# Sequence changes in a nanobody against a Bacillota recombinase

An arginine projects from a helix of the target, a Bacillota recombinase (possibly a single domain), beside a patch of hydrophobic side chains. The binder is a 121-residue nanobody, numbered sequentially along its chain. All structures and binding outcomes are predictions, with no measurements behind them.

Target: MFYKAFVEAYNAVVEKNEHFRTKWKEELESDDVLIKVTAKRFIGIFKDATIIEEFDVVLFFKVVEKIIALNEGFLIVSLLDGTEIEIE

Starting binder: QVQLVESGGGLVQAGGSLRLSCAASGYVRKIIYAGWFRQAPGKEREGVAAMDVDTGETLYADSVKGRFTISRDKGKNTVYLQMDSLKPEDTATYYCAAKVLMLDGTAGLHWGQGTQVTVSS

Folding the sequences together gives this model.
Amino acid sequence: MFYKAFVEAYNAVVEKNEHFRTKWKEELESDDVLIKVTAKRFIGIFKDATIIEEFDVVLFFKVVEKIIALNEGFLIVSLLDGTEIEIE
Amino acid sequence: QVQLVESGGGLVQAGGSLRLSCAASGYVRKIIYAGWFRQAPGKEREGVAAMDVDTGETLYADSVKGRFTISRDKGKNTVYLQMDSLKPEDTATYYCAAKVLMLDGTAGLHWGQGTQVTVSS
Repeated sequence: MFYKAFVEAYNAVVEKNEHFRTKWKEELESDDVLIKVTAKRFIGIFKDATIIEEFDVVLFFKVVEKIIALNEGFLIVSLLDGTEIEIE
Repeated sequence: QVQLVESGGGLVQAGGSLRLSCAASGYVRKIIYAGWFRQAPGKEREGVAAMDVDTGETLYADSVKGRFTISRDKGKNTVYLQMDSLKPEDTATYYCAAKVLMLDGTAGLHWGQGTQVTVSS
């Protein structure tokens, strides 16, 4: 259940790669060293990434902060860089 | 809950060295990222150093590059800041901050309370 939510959220980021790469490149100029190092990780992970079909526990712990259950069956996948992806 | 505790601060002569420690305790599985920040009186808090614990990648503010080294202890959930060739302008309260993987599988950002470093001429 949460495993499918991760797969969908990860693939949404892969599919919008140019949008997210722009975000992370801007974050490389941050005065906050934790924002910078997180952006470097995400640029590295997603640079040559392709969609995945099954849950990958190693990827999960590299990118996911938490998964939040909302009312009405929606989930939010919150990533370590602050990105939130809503999954139905 | 997670607690970050800094130690190792103190008073030191210019040119001297100090080693700061940041220990994560409580409901902790591991440190994901760690950073050191500092704030001098009347100034904004600034980032000093950071480390991606998984890849080992480090980064530093230009003002400390070549003098400060961030490192980790794999067995203790502890991060260090080795500060060499200290200058009076390094005087500040130093804070550890970390994204920590908790035992319930979620991650979160935590801050320490800070440790004072004073460098005299």

The binder's CDR1, CDR2 and framework meet the target helix spanning V33 to R41, while CDR3 reaches target F61, E65, K66 and L80. Each variant is compared with the parent sequence, the best design up to that point.

## A34P+E57S

Carrying A34P+E57S, the predicted complex appears far less stable than the parent's. In the parent, CDR1 residue A34 grazes target L34, and CDR2 residue E57 forms a salt bridge with target K40. The variant has no reliable pose. Proline may distort the backbone and serine lacks the charge, but their effects cannot be separated.

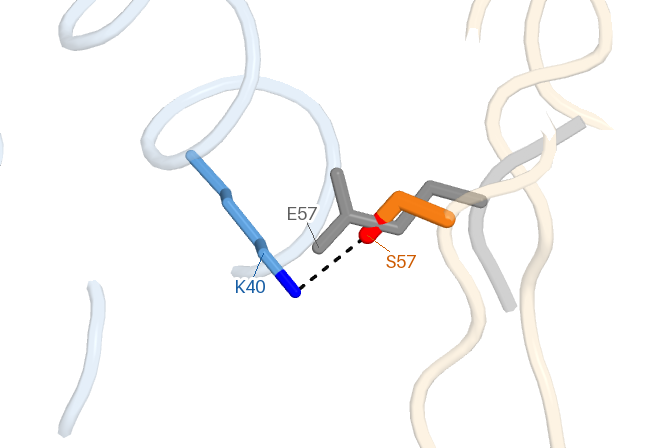
E57S beside target K40, with the old side chain gray, the new one orange and target residues blue. These views use one predicted model apiece and draw its polar contacts as dashes; the text goes by what most predictions agree on, which may be fewer bonds.

## G105L

Predicted affinity following G105L turns out higher. Glycine in CDR3 only brushes target F61, whereas leucine rests against it, probably covering more of the aromatic ring. G105L joins the parent sequence.

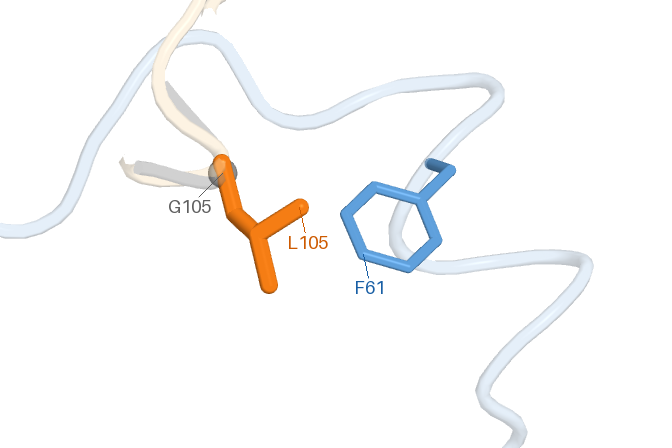
G105L beside target F61.

## D52E

Built from the updated parent, the D52E variant is predicted to be a far weaker binder. D52 in CDR2 forms a salt bridge with target R41. Glutamate keeps the charge yet yields no dependable pose, suggesting that one extra methylene misplaces the carboxylate.

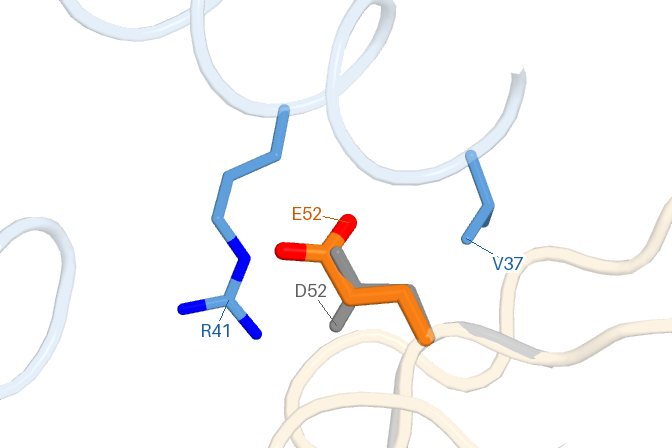
D52E laid onto the parent's pose, with target V37 and R41.

## D52A

The CDR2 change D52A greatly weakens predicted binding. Alanine cannot pair with target R41, and again no pose is trustworthy. Together with D52E, this implies that both charge and length matter here.

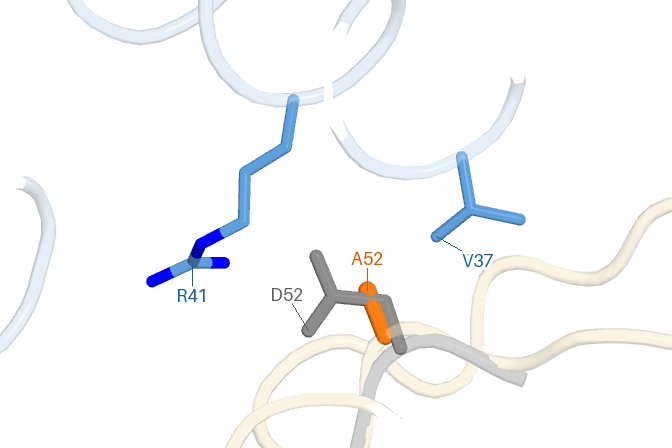
D52A beside target V37 and R41.

## T55D+E57T

The binder with T55D+E57T is predicted to outbind the parent. In CDR2, T57 gives up the salt bridge to target K40 but still lies against that lysine, while position 55 has no persistent contact before or after. Binder K99 also gains packing against target L80. The K40 salt bridge thus seems dispensable, although neither change can be credited alone. Both are carried forward.

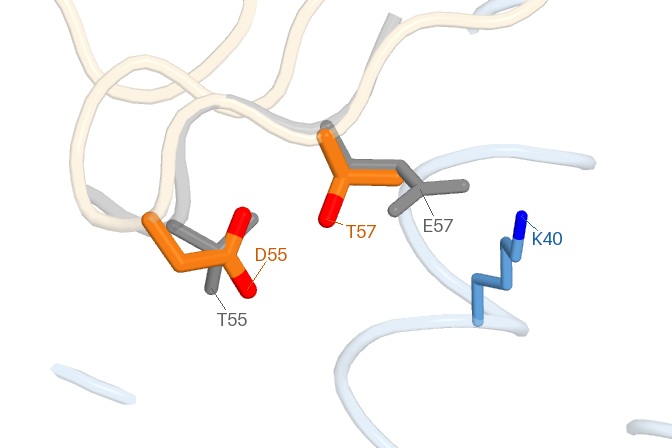
E57T and T55D, with target K40.

## L101V

With L101V, the modelled complex appears much less stable. Valine, like leucine, contacts target F61 from CDR3, but binder K99 loses its packing against target L80. The shorter side chain may fill this space less well.

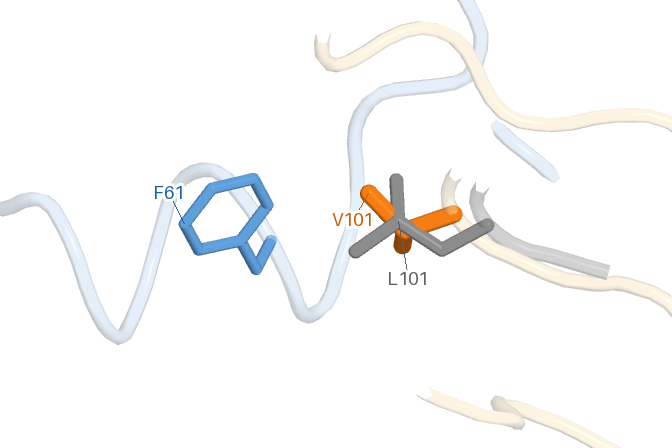
L101V beside target F61.

## Y33I+A107R

Computed affinity after Y33I+A107R is lower. Y33 in CDR1 spans target V37, T38, R41 and L80, while isoleucine reaches only T38. In CDR3, R107 scarcely meets target E65, losing alanine's packing and backbone hydrogen bond despite its complementary charge. The packing of binder K99 on target L80 also disappears. Either change could be responsible.

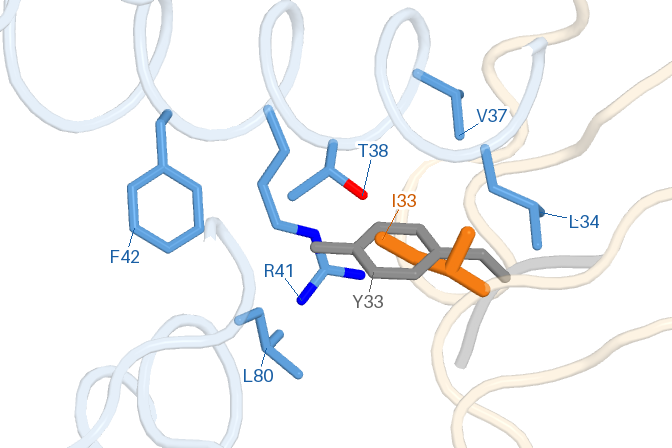
Y33I among target L34, V37, T38, R41, F42 and L80.

## D54Y+L101Y

The D54Y+L101Y variant is expected to bind more weakly than its parent. In CDR2, Y54 trades aspartate's salt bridge with target R41 for packing and a hydrogen bond with target K62. Y101 contacts target F61 and V64 and hydrogen-bonds to their backbone. These new interactions apparently fail to repay what is lost.

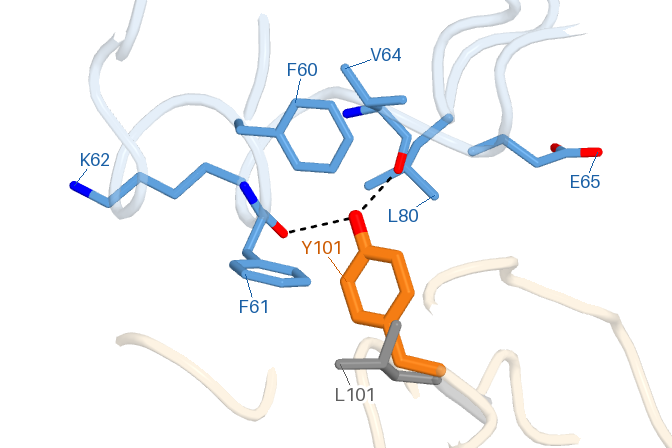
L101Y among target F60, F61, K62, V64, E65 and L80.

## Y33F

In CDR1, Y33F strengthens predicted binding. Phenylalanine keeps the same partners, target V37, T38, R41 and L80, so the contacts alone do not explain the gain. Tyrosine's hydrogen bond to R41, present at the start, is already absent in the parent, and removing the hydroxyl may ease burial of the ring. Y33F is retained.

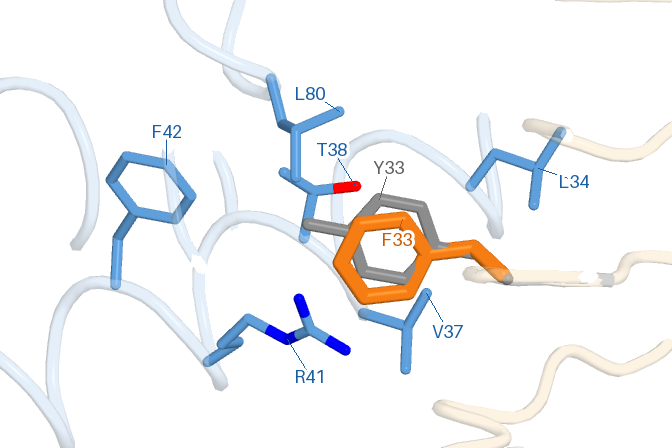
Y33F among target L34, V37, T38, R41, F42 and L80.

## D52E+A107K

The binder with D52E+A107K is predicted to fall far short of the parent. No credible pose emerges to show either the salt bridge to target R41 or the backbone hydrogen bond to target E65. D52E does this on its own, so little can be inferred about A107K.

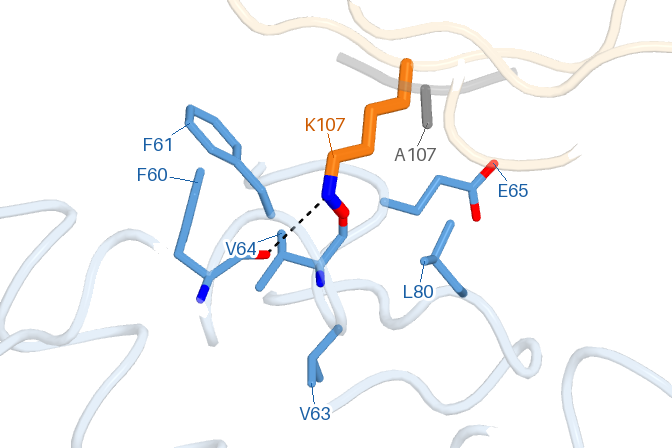
A107K near target F60, F61, V63, V64, E65 and L80.

## A34M

Carrying A34M, the computed complex appears far less stable. Methionine touches target L34 as lightly as alanine does, so the contacts offer no explanation. The larger side chain may crowd the nanobody's own fold.

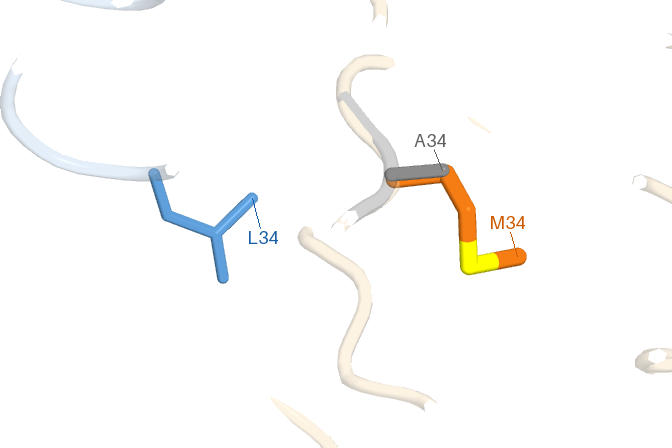
A34M beside target L34.

## L101P

Predicted affinity following L101P is much lower. Proline leaves target F61 and only skims E65. Binder L105 and T106 lose target F61 and K66, respectively, and A107 loses its hydrogen bond to E65. Added packing of binder D54 on target R41 does not compensate for what looks like a displaced CDR3.

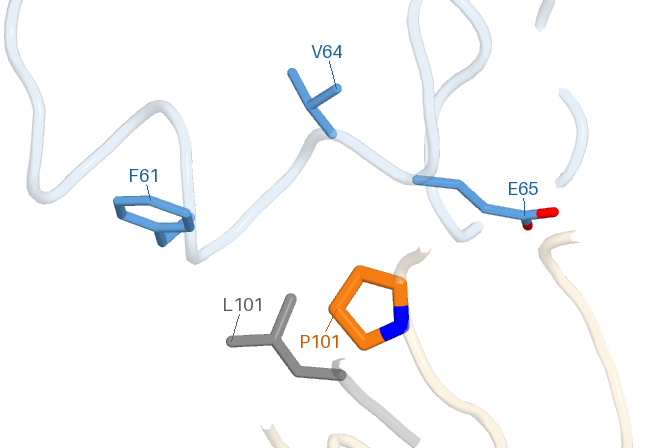
L101P near target F61, V64 and E65.

## G35R

The G35R variant is modelled as a far weaker binder. G35 in CDR1 lies at the edge of contact with target L34, and arginine leaves the pose unresolved. There is probably no room for a long, charged side chain by this hydrophobic residue.

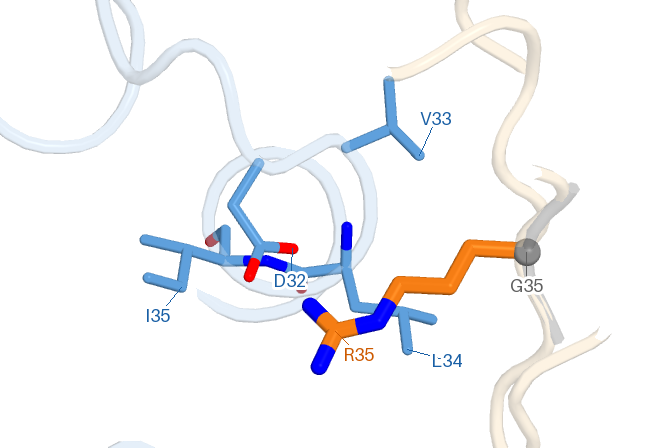
G35R laid onto the parent's pose, with target D32, V33, L34 and I35.

## K99H

The CDR3 change K99H leaves predicted binding about as it is. Lysine forms a salt bridge with target E65 and a hydrogen bond to the backbone of target L80. Histidine instead leans against L80, which may offset the lost polar interactions. The parent keeps K99.

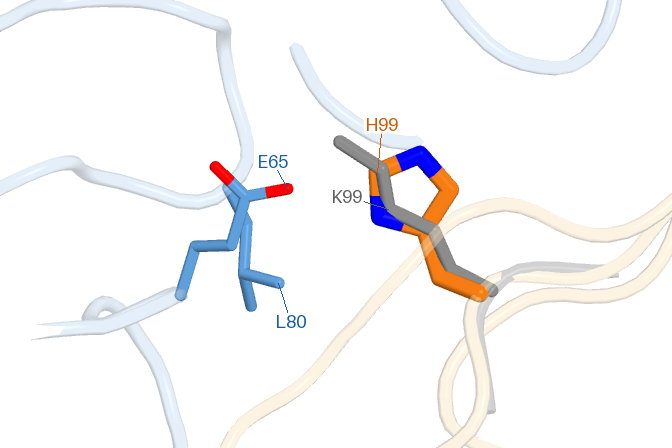
K99H with target E65 and L80.

## L101F

The binder with L101F is predicted to underperform the parent by a wide margin. Phenylalanine still meets target F61, but binder L105 and T106 lose their packing and A107 its hydrogen bond, as with proline. The ring plausibly pushes the rest of CDR3 off the target.

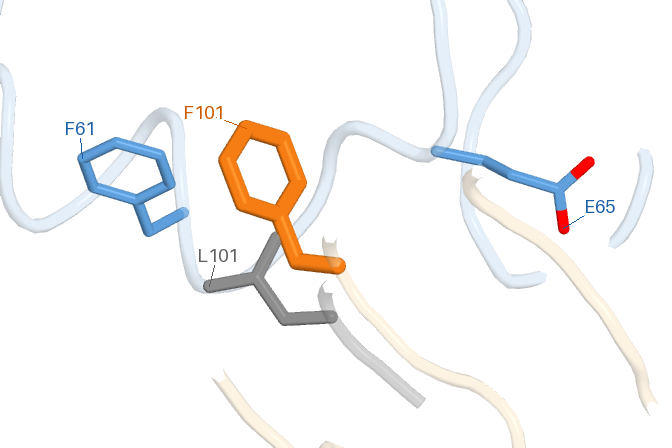
L101F with target F61 and E65.

## L105N

With L105N, the modelled complex appears about as stable as the parent's. Asparagine also rests on target F61, suggesting that a side chain of this size matters more than its hydrophobicity. L105 stays.

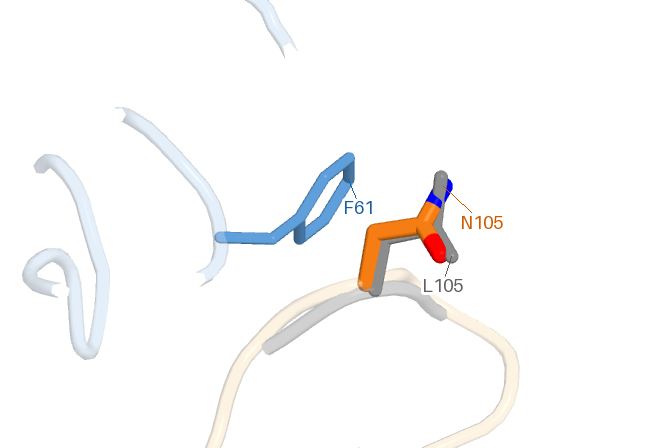
L105N beside target F61.

## A34G

Computed affinity after A34G is essentially unchanged. Glycine keeps the same marginal contact with target L34, so alanine's methyl group seems to add little. The parent keeps A34.

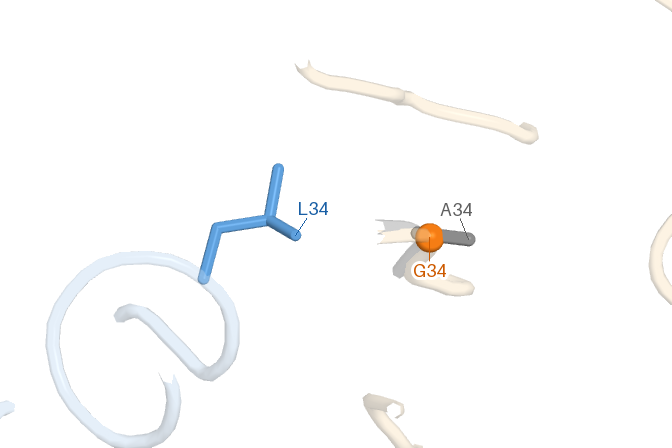
A34G beside target L34.

## A34L+A107R

The A34L+A107R variant is predicted to be much the weaker binder. The new leucine hardly engages target L34. R107 contacts target F61 and E65 and hydrogen-bonds to the V64 backbone, but the backbone bond to E65 is gone. Binder I32 and T106 also lose target L80 and K66, respectively. Crowding at position 34 would fit the A34M result, though arginine may contribute.

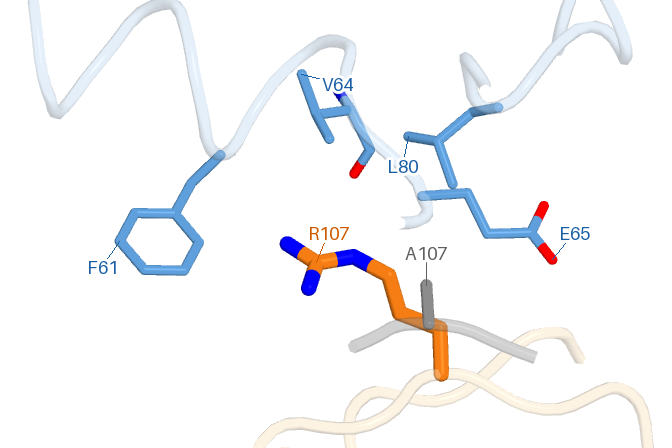
A107R with target F61, V64, E65 and L80.

## Y33F+T55D+E57T+G105L

The best design combines these four changes. It has a confidently modelled interface and is predicted to bind far better than the starting nanobody.

Final binder: QVQLVESGGGLVQAGGSLRLSCAASGYVRKIIFAGWFRQAPGKEREGVAAMDVDDGTTLYADSVKGRFTISRDKGKNTVYLQMDSLKPEDTATYYCAAKVLMLDLTAGLHWGQGTQVTVSS

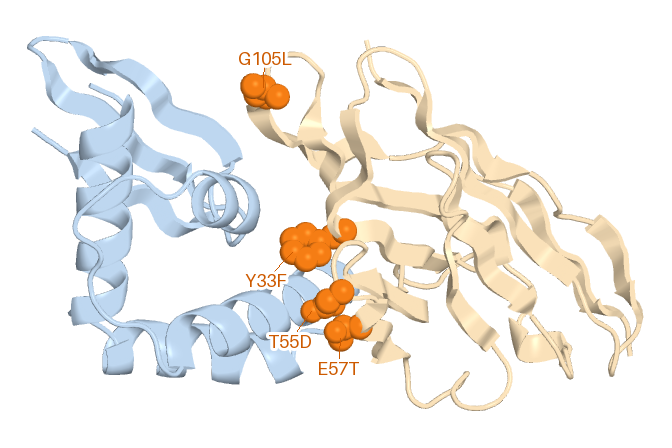
The final complex, with the target pale blue, the binder pale orange and the changed side chains as orange spheres.

## What the predictions favor

At target R41, the predictions favor aspartate at binder position 52, where both glutamate and alanine are poorly tolerated. D54 supplies a second salt bridge, although it is never changed alone. Phenylalanine is preferred at binder position 33, covering target V37, T38, R41 and L80. Binder I32, F37, A50 and L59 provide further packing and remain untested.

At target F61, the models favor leucine at binder position 101 over valine, proline or phenylalanine, and a medium-sized side chain, leucine or asparagine, at 105. Binder A107 holds target E65 through a backbone hydrogen bond, and every variant with a long basic residue there fares worse, though always alongside another change.

The salt bridges to target K40 and E65 appear replaceable: T57 serves when accompanied by D55, and histidine matches lysine at 99. The predictions argue against bulk at binder positions 34 and 35, and against changes that lift CDR3 away from target F61, E65 and K66.